How does a small protein hold on to a surface that is both oily and charged? That was the problem posed by this site on a DUF995 domain-containing protein from Brevundimonas, where strands and loops set isoleucine, leucine and methionine side chains among arginines. Nonpolar groups gain from being buried, whereas charged groups pay for any water they lose unless they find a partner.

The target had this sequence: MRTAVLIAVMLAAPLGAQASDRGRGVEAMQATFGNTVVSHYPNGNWVKHWFDRDGAYRALFSDGRRLTARWAQEDDKICLNEIRPRMIISRFCTPYIEVSVGETWSGRDPLGRRVRNELVAGR

The starting design, an 82-residue minibinder, had this one: NNNDMYIFEHPDPELGQEFEVEATLSELQSIAIEAGLTDEITKDNFIKLLVKSFKELVGTDATDEELYDYLEEVVDEYEKNQ

Predicted complex (target, then binder):
Amino acid sequence: MRTAVLIAVMLAAPLGAQASDRGRGVEAMQATFGNTVVSHYPNGNWVKHWFDRDGAYRALFSDGRRLTARWAQEDDKICLNEIRPRMIISRFCTPYIEVSVGETWSGRDPLGRRVRNELVAGR
Amino acid sequence: NNNDMYIFEHPDPELGQEFEVEATLSELQSIAIEAGLTDEITKDNFIKLLVKSFKELVGTDATDEELYDYLEEVVDEYEKNQ
């Protein structure tokens, strides 16, 4: 299995300061259901991500673009499939999100730039 | 030139990200024409399609050139290991 990049919301933060609400595996995603993950890029771009318990994934980009997919656990990762709009990448996988509402965490894009993520209460 | 499924893994083990390309040659040609490229699926055109796909997946502030250079490296590593 091979990876390159870049859905920054899919980058799990280390569990240090946020360990109180975490679970491992699929249970780590519980805090995202009904809530919003927001990824902030250095140039002011952002992406809002929604994970539904039934496997639906939706994203809204700061430029107005929308993307949908089906998310599921595959081994130790969360994978997006059935990505719309259709594109050459058909499946994208990343580690779990293990945080609580109100937490922020850092991720990196493949070019090493810091992405600041937060889990915000509500849709 | 890429009719087969490709699986690319990011070398940074902490990130653990991966992506797949699964397409026939005909599908790649269709996508390339829609993107304003030729229907000749060269390595260059394939990498350009990957750049487009990454920009559609993420809110990156990376330029097309930065993504191209990164993805060229990923593709080169994949081909080296075939």

All structures and binding outcomes here were computed, and none was checked by experiment. In each round, a script mutated the best design so far, which we will call the parent sequence, and the variant was compared with that parent.

## Round 1: F19N

Bearing the F19N mutation, the binder was predicted to bind far less strongly. Phe19, on its second strand, had rested against target Ile89 and Phe92. Asparagine kept the Phe92 contact and hydrogen-bonded to target Thr94 and the Arg108 backbone, but lost Ile89, and the backbone pairing between binder and target rearranged. The new polar bonds apparently could not replace a large nonpolar ring.

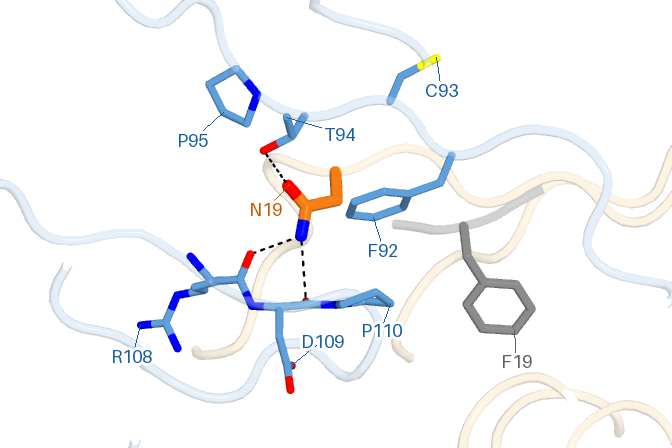
F19N near target Phe92, Thr94 and Arg108, with the old binder laid onto the new pose; the old side chain is gray, the new one orange and target residues blue. In every panel, a dashed line is a polar contact in that particular model; some don't hold up in repeat predictions, and the text doesn't count them.

## Round 2: A62F

In silico, A62F lowered affinity for the target. Ala62, in a binder loop, had touched target Leu111. Phenylalanine also reached Asp109, Pro110 and Arg113 of the target, but the binder moved, and its Asp61 lost a backbone hydrogen bond to Arg113. The ring may have been too bulky for the loop to sit as before.

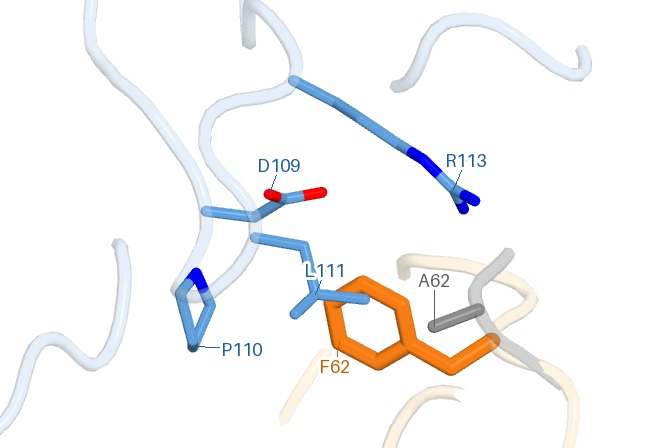
A62F beside target Asp109, Pro110, Leu111 and Arg113.

## Round 3: E56K

The E56K variant showed essentially unchanged predicted binding. This position in the binder's second helix bonded to target Arg65 through its backbone, and lysine kept that bond while adding contact with target Met87. A backbone bond requires no particular side chain, which probably explained why the charge reversal was tolerated. The mutation was not kept.

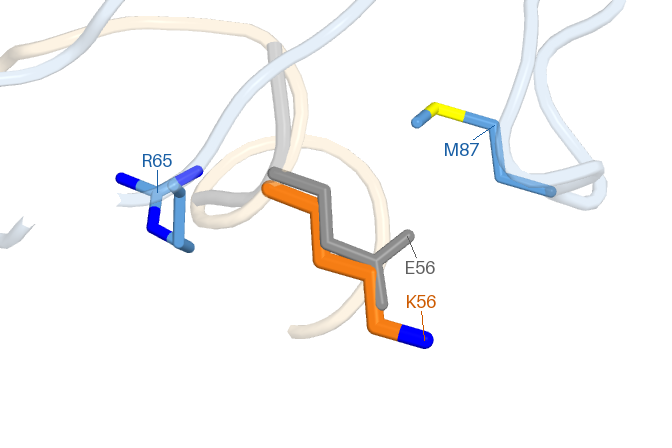
E56K with target Arg65 and Met87.

## Round 4: L49Y

With L49Y, the binder was expected to hold the target much less strongly. Leu49, in the second helix, had lain against target Ile88. Tyrosine did too, but the binder settled differently. The contacts alone did not explain so large a loss, though a bigger ring with a polar hydroxyl may have fitted poorly here.

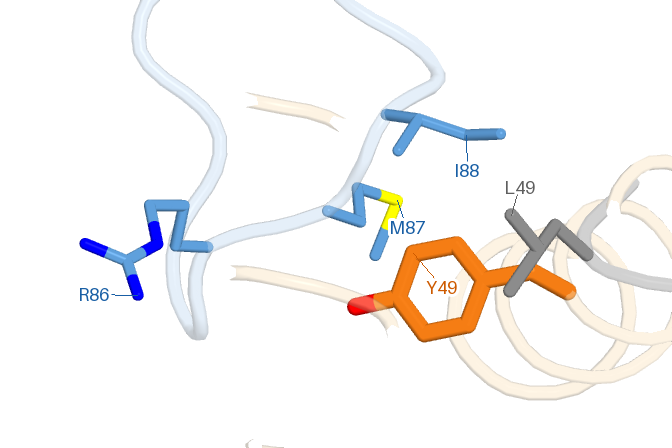
L49Y next to target Arg86, Met87 and Ile88.

## Round 5: Q17V, L28F and S53Y

Together, Q17V, L28F and S53Y sharply lowered computed affinity. On the binder's second strand, Val17 preserved contact with target Phe92 and Thr94. In its first helix, Phe28 only grazed target Ile88, against which leucine had sat. In its second helix, Tyr53 still met target Met87 but lost Ile89, including serine's hydrogen bond to that backbone. Either helix change could have hurt, and this round could not separate the three mutations.

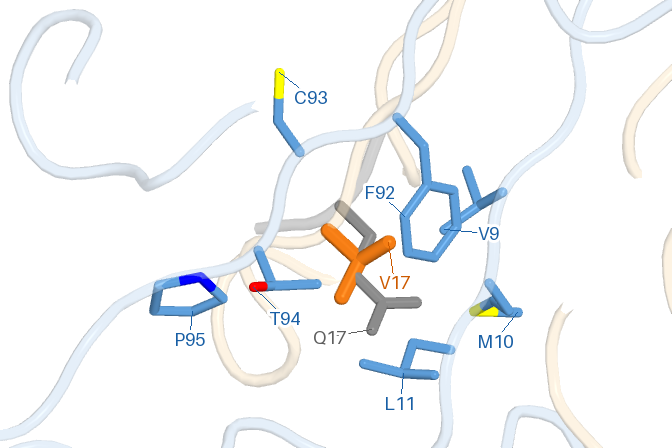
Q17V with target residues including Phe92 and Thr94.

## Round 6: G59M

The G59M variant bound about as well as its parent in the prediction. Binder loop residue Gly59 had made a backbone hydrogen bond to target Asn45. Methionine bonded to target Tyr41 instead and spread across Tyr41, Asn45, Val47, Phe61 and Asp63. Meanwhile, binder Asp61 lost its contact with target Asn43 and its backbone bond to Arg113, so gains and losses may have cancelled.

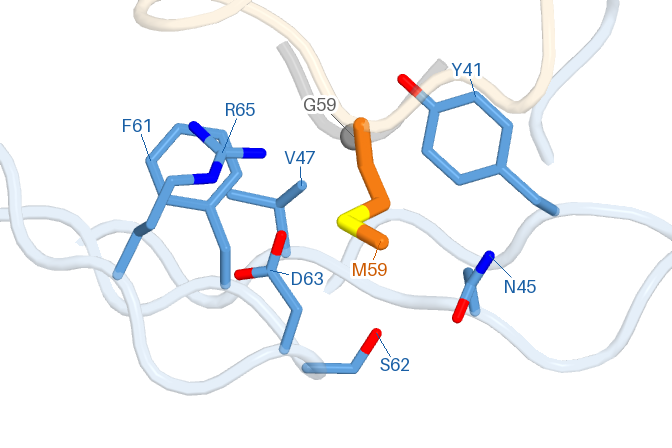
G59M among target Tyr41, Asn45, Val47, Phe61 and Asp63.

## Round 7: E9Q

Carrying E9Q, the binder had much the same modelled binding strength. Glu9, on the first strand, had no consistent partner on the target. Glutamine touched target Leu11 in a shifted arrangement, but neither that contact nor the missing charge seemed to matter much.

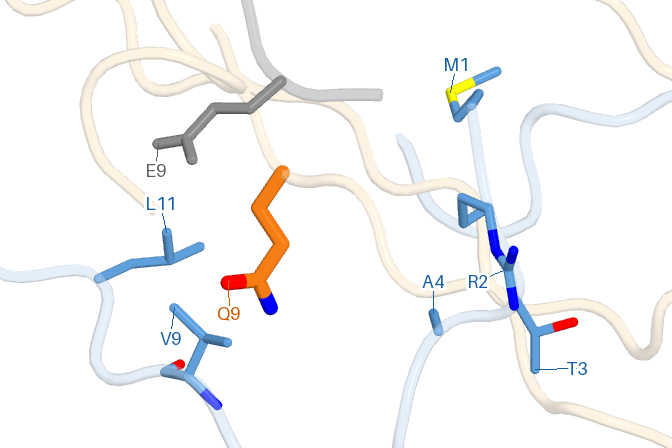
E9Q near the target's N-terminal residues, including Arg2, Val9 and Leu11.

## Round 8: F46L

In the calculation, F46L reduced affinity. Phe46, in the binder's second helix, had pressed against target Ile88, which the smaller leucine scarcely reached. Being hydrophobic was apparently not enough without the reach to cover that isoleucine. The starting design was still the parent sequence.

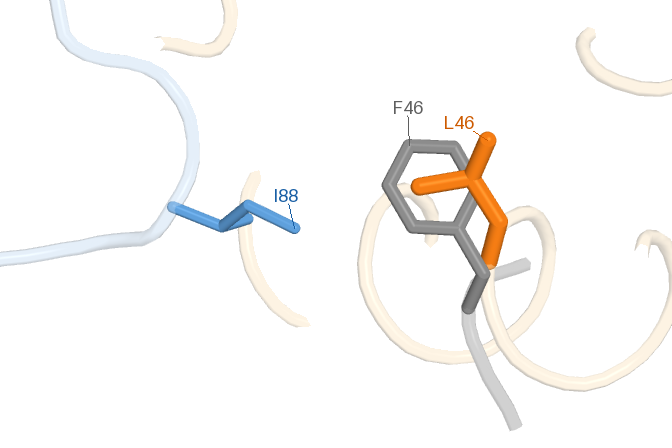
F46L beside target Ile88.

## Round 9: E20H

The E20H variant showed improved predicted binding and became the parent sequence. Glu20, on the binder's second strand, had paired with the backbone of target Ser90 and Arg91 and formed a salt bridge to Arg91. Histidine gave up the bridge while keeping the backbone bonds and the contact with that arginine. The binder also shifted, and its Gly59 gained a backbone bond to target Tyr41. Exposed salt bridges often contribute little because water competes for both charges, which may explain why this one was dispensable, although the source of the gain remained uncertain.

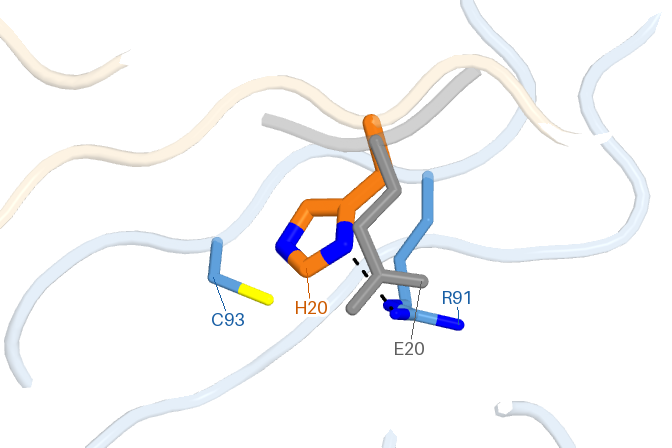
E20H with target Arg91 and Cys93, the old binder laid onto the new pose.

## Round 10: I41W, K43I and Y70F

Bearing I41W, K43I and Y70F, the binder was predicted to bind far less strongly than its new parent. Binder positions 41, in a loop, and 43, in the second helix, had no lasting target contact before or after. In the third helix, Phe70 kept tyrosine's contact with target Leu111 and added Pro110. Elsewhere, binder Ser53 lost its bond to the target Ile89 backbone. The damage may have been indirect, and no single mutation could be blamed.

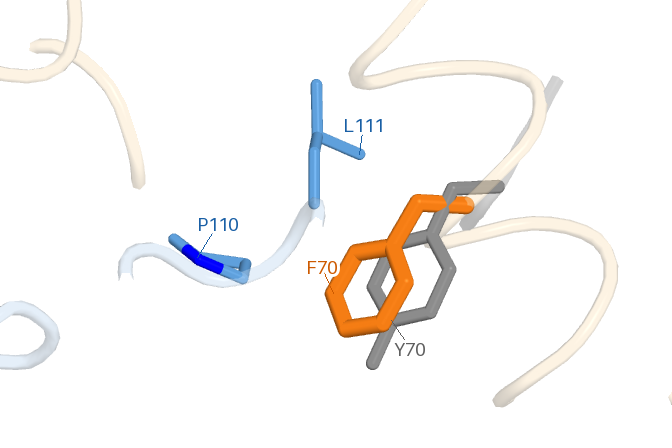
Y70F against target Pro110 and Leu111.

## Round 11: H10Y, D44Y and D61E

In silico, H10Y, D44Y and D61E greatly lowered affinity. His10, on the binder's first strand, had touched target Asp109 and Pro110 and bonded to the Asp109 backbone, and tyrosine kept none of this. In the binder loop, Glu61 gained a bond to the target Asn43 backbone and avoided the like charge of Asp109, but lost aspartate's salt bridge to Arg113. Binder position 44, in the second helix, stayed out of contact. Both lost polar links were plausible causes.

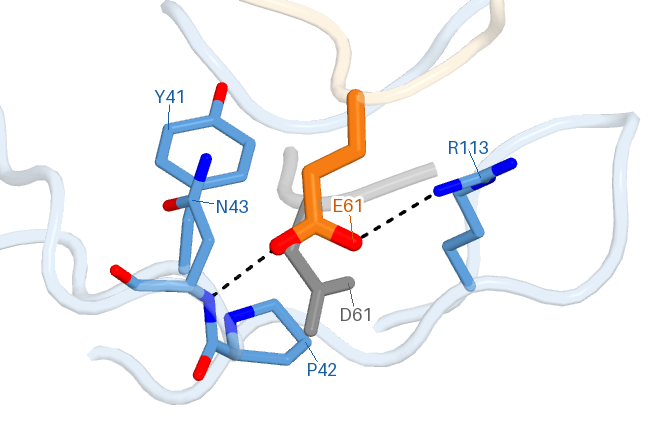
D61E with target Tyr41, Pro42, Asn43 and Arg113.

## Round 12: I31F

The I31F variant showed about the same computed binding and was not kept. Ile31, in the binder's first helix, had met target Arg86 and Ile88, and phenylalanine added Met87. The wider coverage may have been offset by lost hydrogen bonds, from binder Ser30 to target Arg86 and from binder Gly59 to target Tyr41.

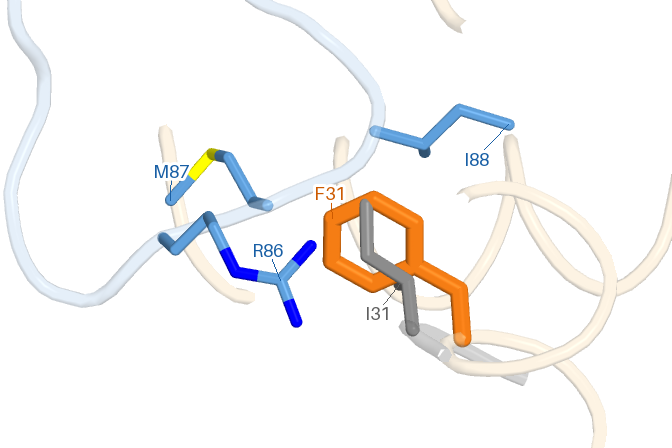
I31F alongside target Arg86, Met87 and Ile88.

## Round 13: E18K, F54N and L57H

With E18K, F54N and L57H, predicted binding was far weaker, and the binder could not be placed reliably. In the parent sequence, strand residue Glu18 had formed a salt bridge with target Lys77. From the second helix, Phe54 had touched target Pro110, and Leu57 had nestled among target Ile83, Met87, Ile89 and Phe92. Setting lysine opposite lysine and making nonpolar contacts polar could each have been costly, but their shares were unknown.

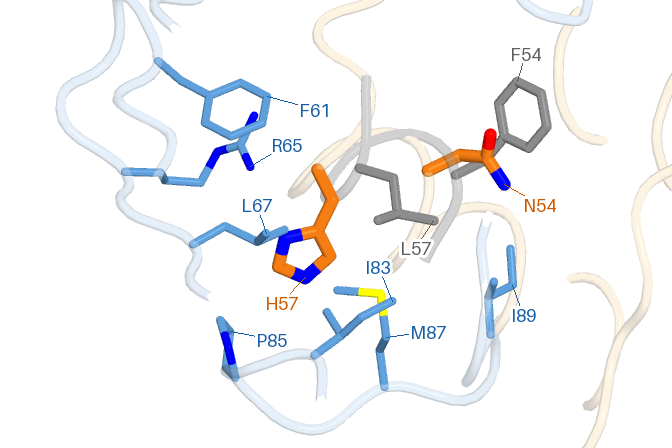
L57H and F54N near target Ile83, Met87 and Ile89, with the variant laid onto the earlier design's pose.

## Round 14: L25Y, L50M and K55F

Modelled affinity fell with L25Y, L50M and K55F. Binder position 25, in the first helix, remained off the interface. In the second helix, Phe55 retained lysine's backbone bond to target Arg65, while Met50 only brushed target Ile88 and Ile89, where leucine had sat against Ile89. Looser packing was one possible cause, though it was not tested alone.

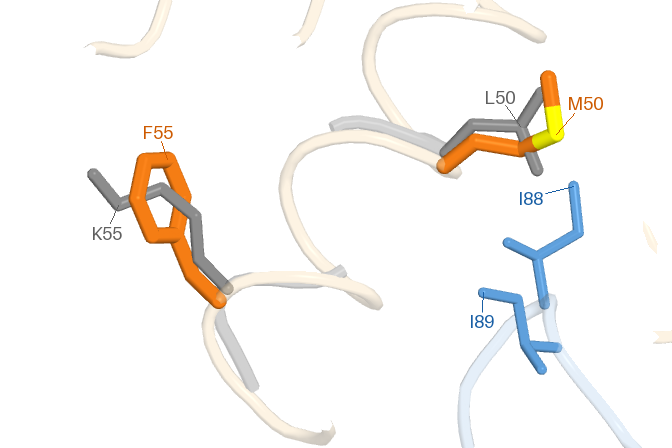
K55F and L50M with target Ile88 and Ile89.

## Round 15: E79L

The E79L variant showed no real change in predicted binding. Neither glutamate nor leucine at this third-helix position held a persistent target contact, so the swap presumably had little to act on. The parent sequence stayed as it was.

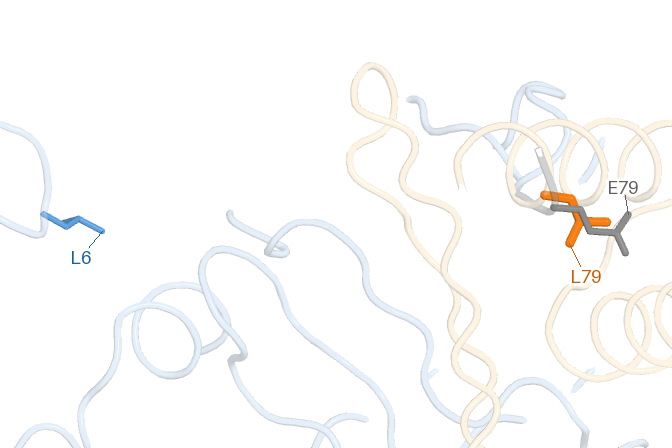
E79L with target Leu6.

## Round 16: V21Q, E34Y and E79W

Carrying V21Q, E34Y and E79W, the binder was expected to bind much less strongly, and no trustworthy arrangement of the complex emerged. Val21, on its second strand, had touched target Ile88, and Glu34, in its first helix, had formed a salt bridge with target Arg86. Binder position 79 had been out of contact. A polar amide beside Ile88 and the lost charge pair were the likelier causes, although tryptophan could not be cleared.

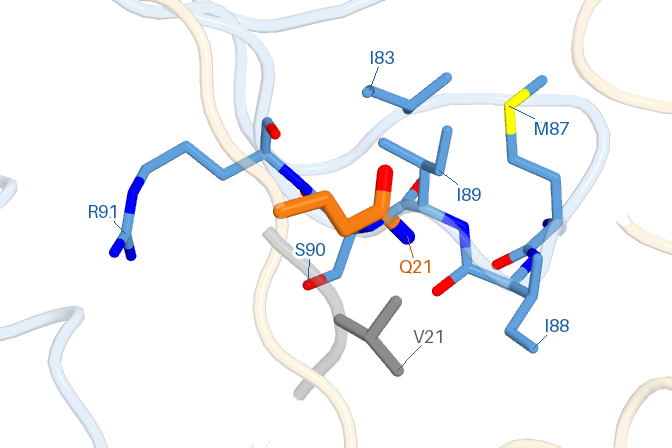
V21Q near target Ile88, Ile89 and Ser90, with the variant laid onto the earlier design's pose.

## Round 17: H10Y, E22Y and I41A

In the calculation, H10Y, E22Y and I41A lowered affinity. Binder Tyr10 again lacked histidine's contacts with target Asp109 and Pro110. On the second strand, Tyr22 kept a backbone bond to target Ser90 and also leaned on that residue, while binder loop position 41 stayed uninvolved. Binder Ser53 lost its bond to target Ile89 as well. Suspicion thus returned to H10Y, but it never appeared on its own.

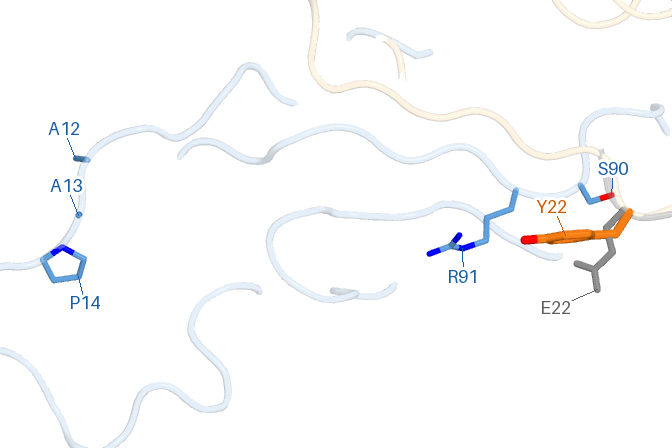
E22Y with target residues including Ser90 and Arg91.

## Round 18: S53Y

The S53Y variant showed reduced predicted binding. From the second helix, tyrosine touched target Ile88 as well as Met87 and Ile89, but serine's hydrogen bond to the Ile89 backbone was gone. Binder His20 and Glu22 each lost a bond to target Ser90, despite new contacts nearby. Both side chains carry a hydroxyl, but tyrosine probably held it too far out to serve. This may also have contributed in round 5.

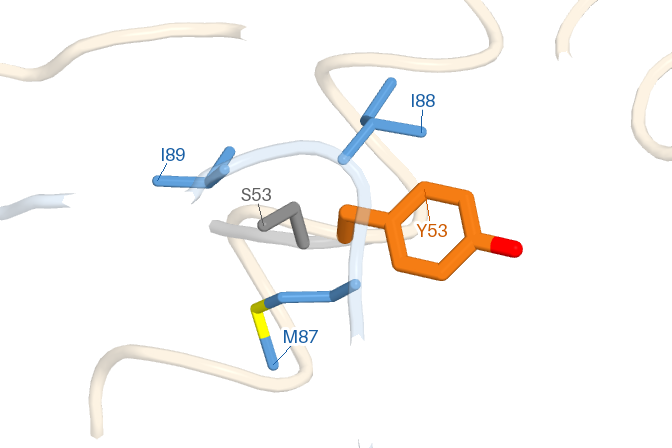
S53Y against target Met87, Ile88 and Ile89.

## Round 19: P11V, I31F and F54I

Bearing P11V, I31F and F54I, the binder was predicted to bind more strongly, and all three were kept. In the second helix, Ile54 met target Ile89, whereas phenylalanine had met Pro110. Binder Phe31 again covered target Arg86, Met87 and Ile88, while first-strand position 11 traded glancing contacts with target Pro110 and Leu111 for an equally faint one with Lys77. Binder Val21 also reached target Ile89, and binder Glu27 replaced Glu34 as the salt-bridge partner of target Arg86.

Closer packing around Ile89 was a reasonable explanation. Since I31F alone had been neutral, the gain seemed to need at least one of the other mutations, perhaps acting together with it.

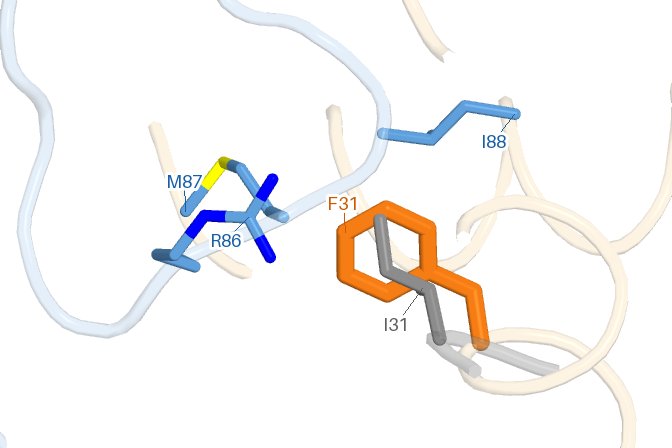
I31F with target Arg86, Met87 and Ile88.

## What the target asked of a binder

The best design carried P11V, E20H, I31F and F54I. Its interface was modelled with confidence, and its predicted binding ranked far above that of the start.

Its sequence was: NNNDMYIFEHVDPELGQEFHVEATLSELQSFAIEAGLTDEITKDNFIKLLVKSIKELVGTDATDEELYDYLEEVVDEYEKNQ

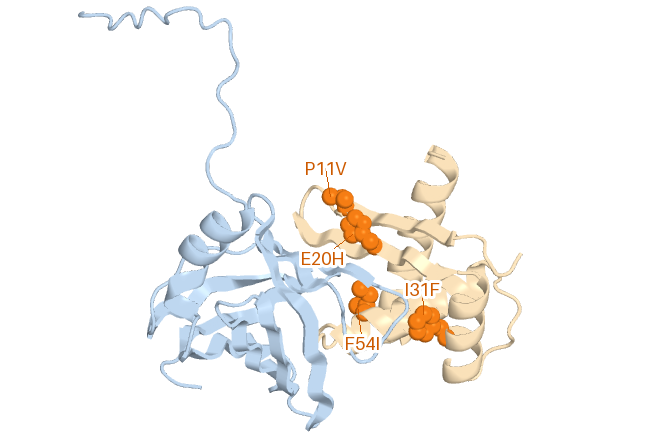
The whole final complex, with the target pale blue, the binder pale orange and side chains that differ from the start as orange spheres.

Above all, the predictions favored a well-fitted nonpolar cover for target Met87, Ile88 and Ile89. Binder Phe19, Val21, Leu28, Phe31, Phe46, Leu49, Leu50, Ile54 and Leu57 supplied it, with little Ser53 bonding to the loop's backbone. Single mutations supported phenylalanine at binder positions 19 and 46, leucine at 49 and serine at 53, while the case for the others rested on contacts and combined changes.

They also favored backbone pairing between the binder's second strand and target Ser90, Arg91 and Cys93, with histidine preferred to glutamate at binder position 20. Around this, the best design set acids against the target's basic residues: Glu18 against Lys77, Glu27 against Arg86, and Asp61 and Glu66 against Arg113.

The changes to avoid, on these predictions, were making the nonpolar cover polar, shrinking binder position 46, and putting bulky rings at 49, 53, 62 or, less certainly, 10. Touching more of the target was no guarantee of better predicted binding, and fit appeared to matter more than size.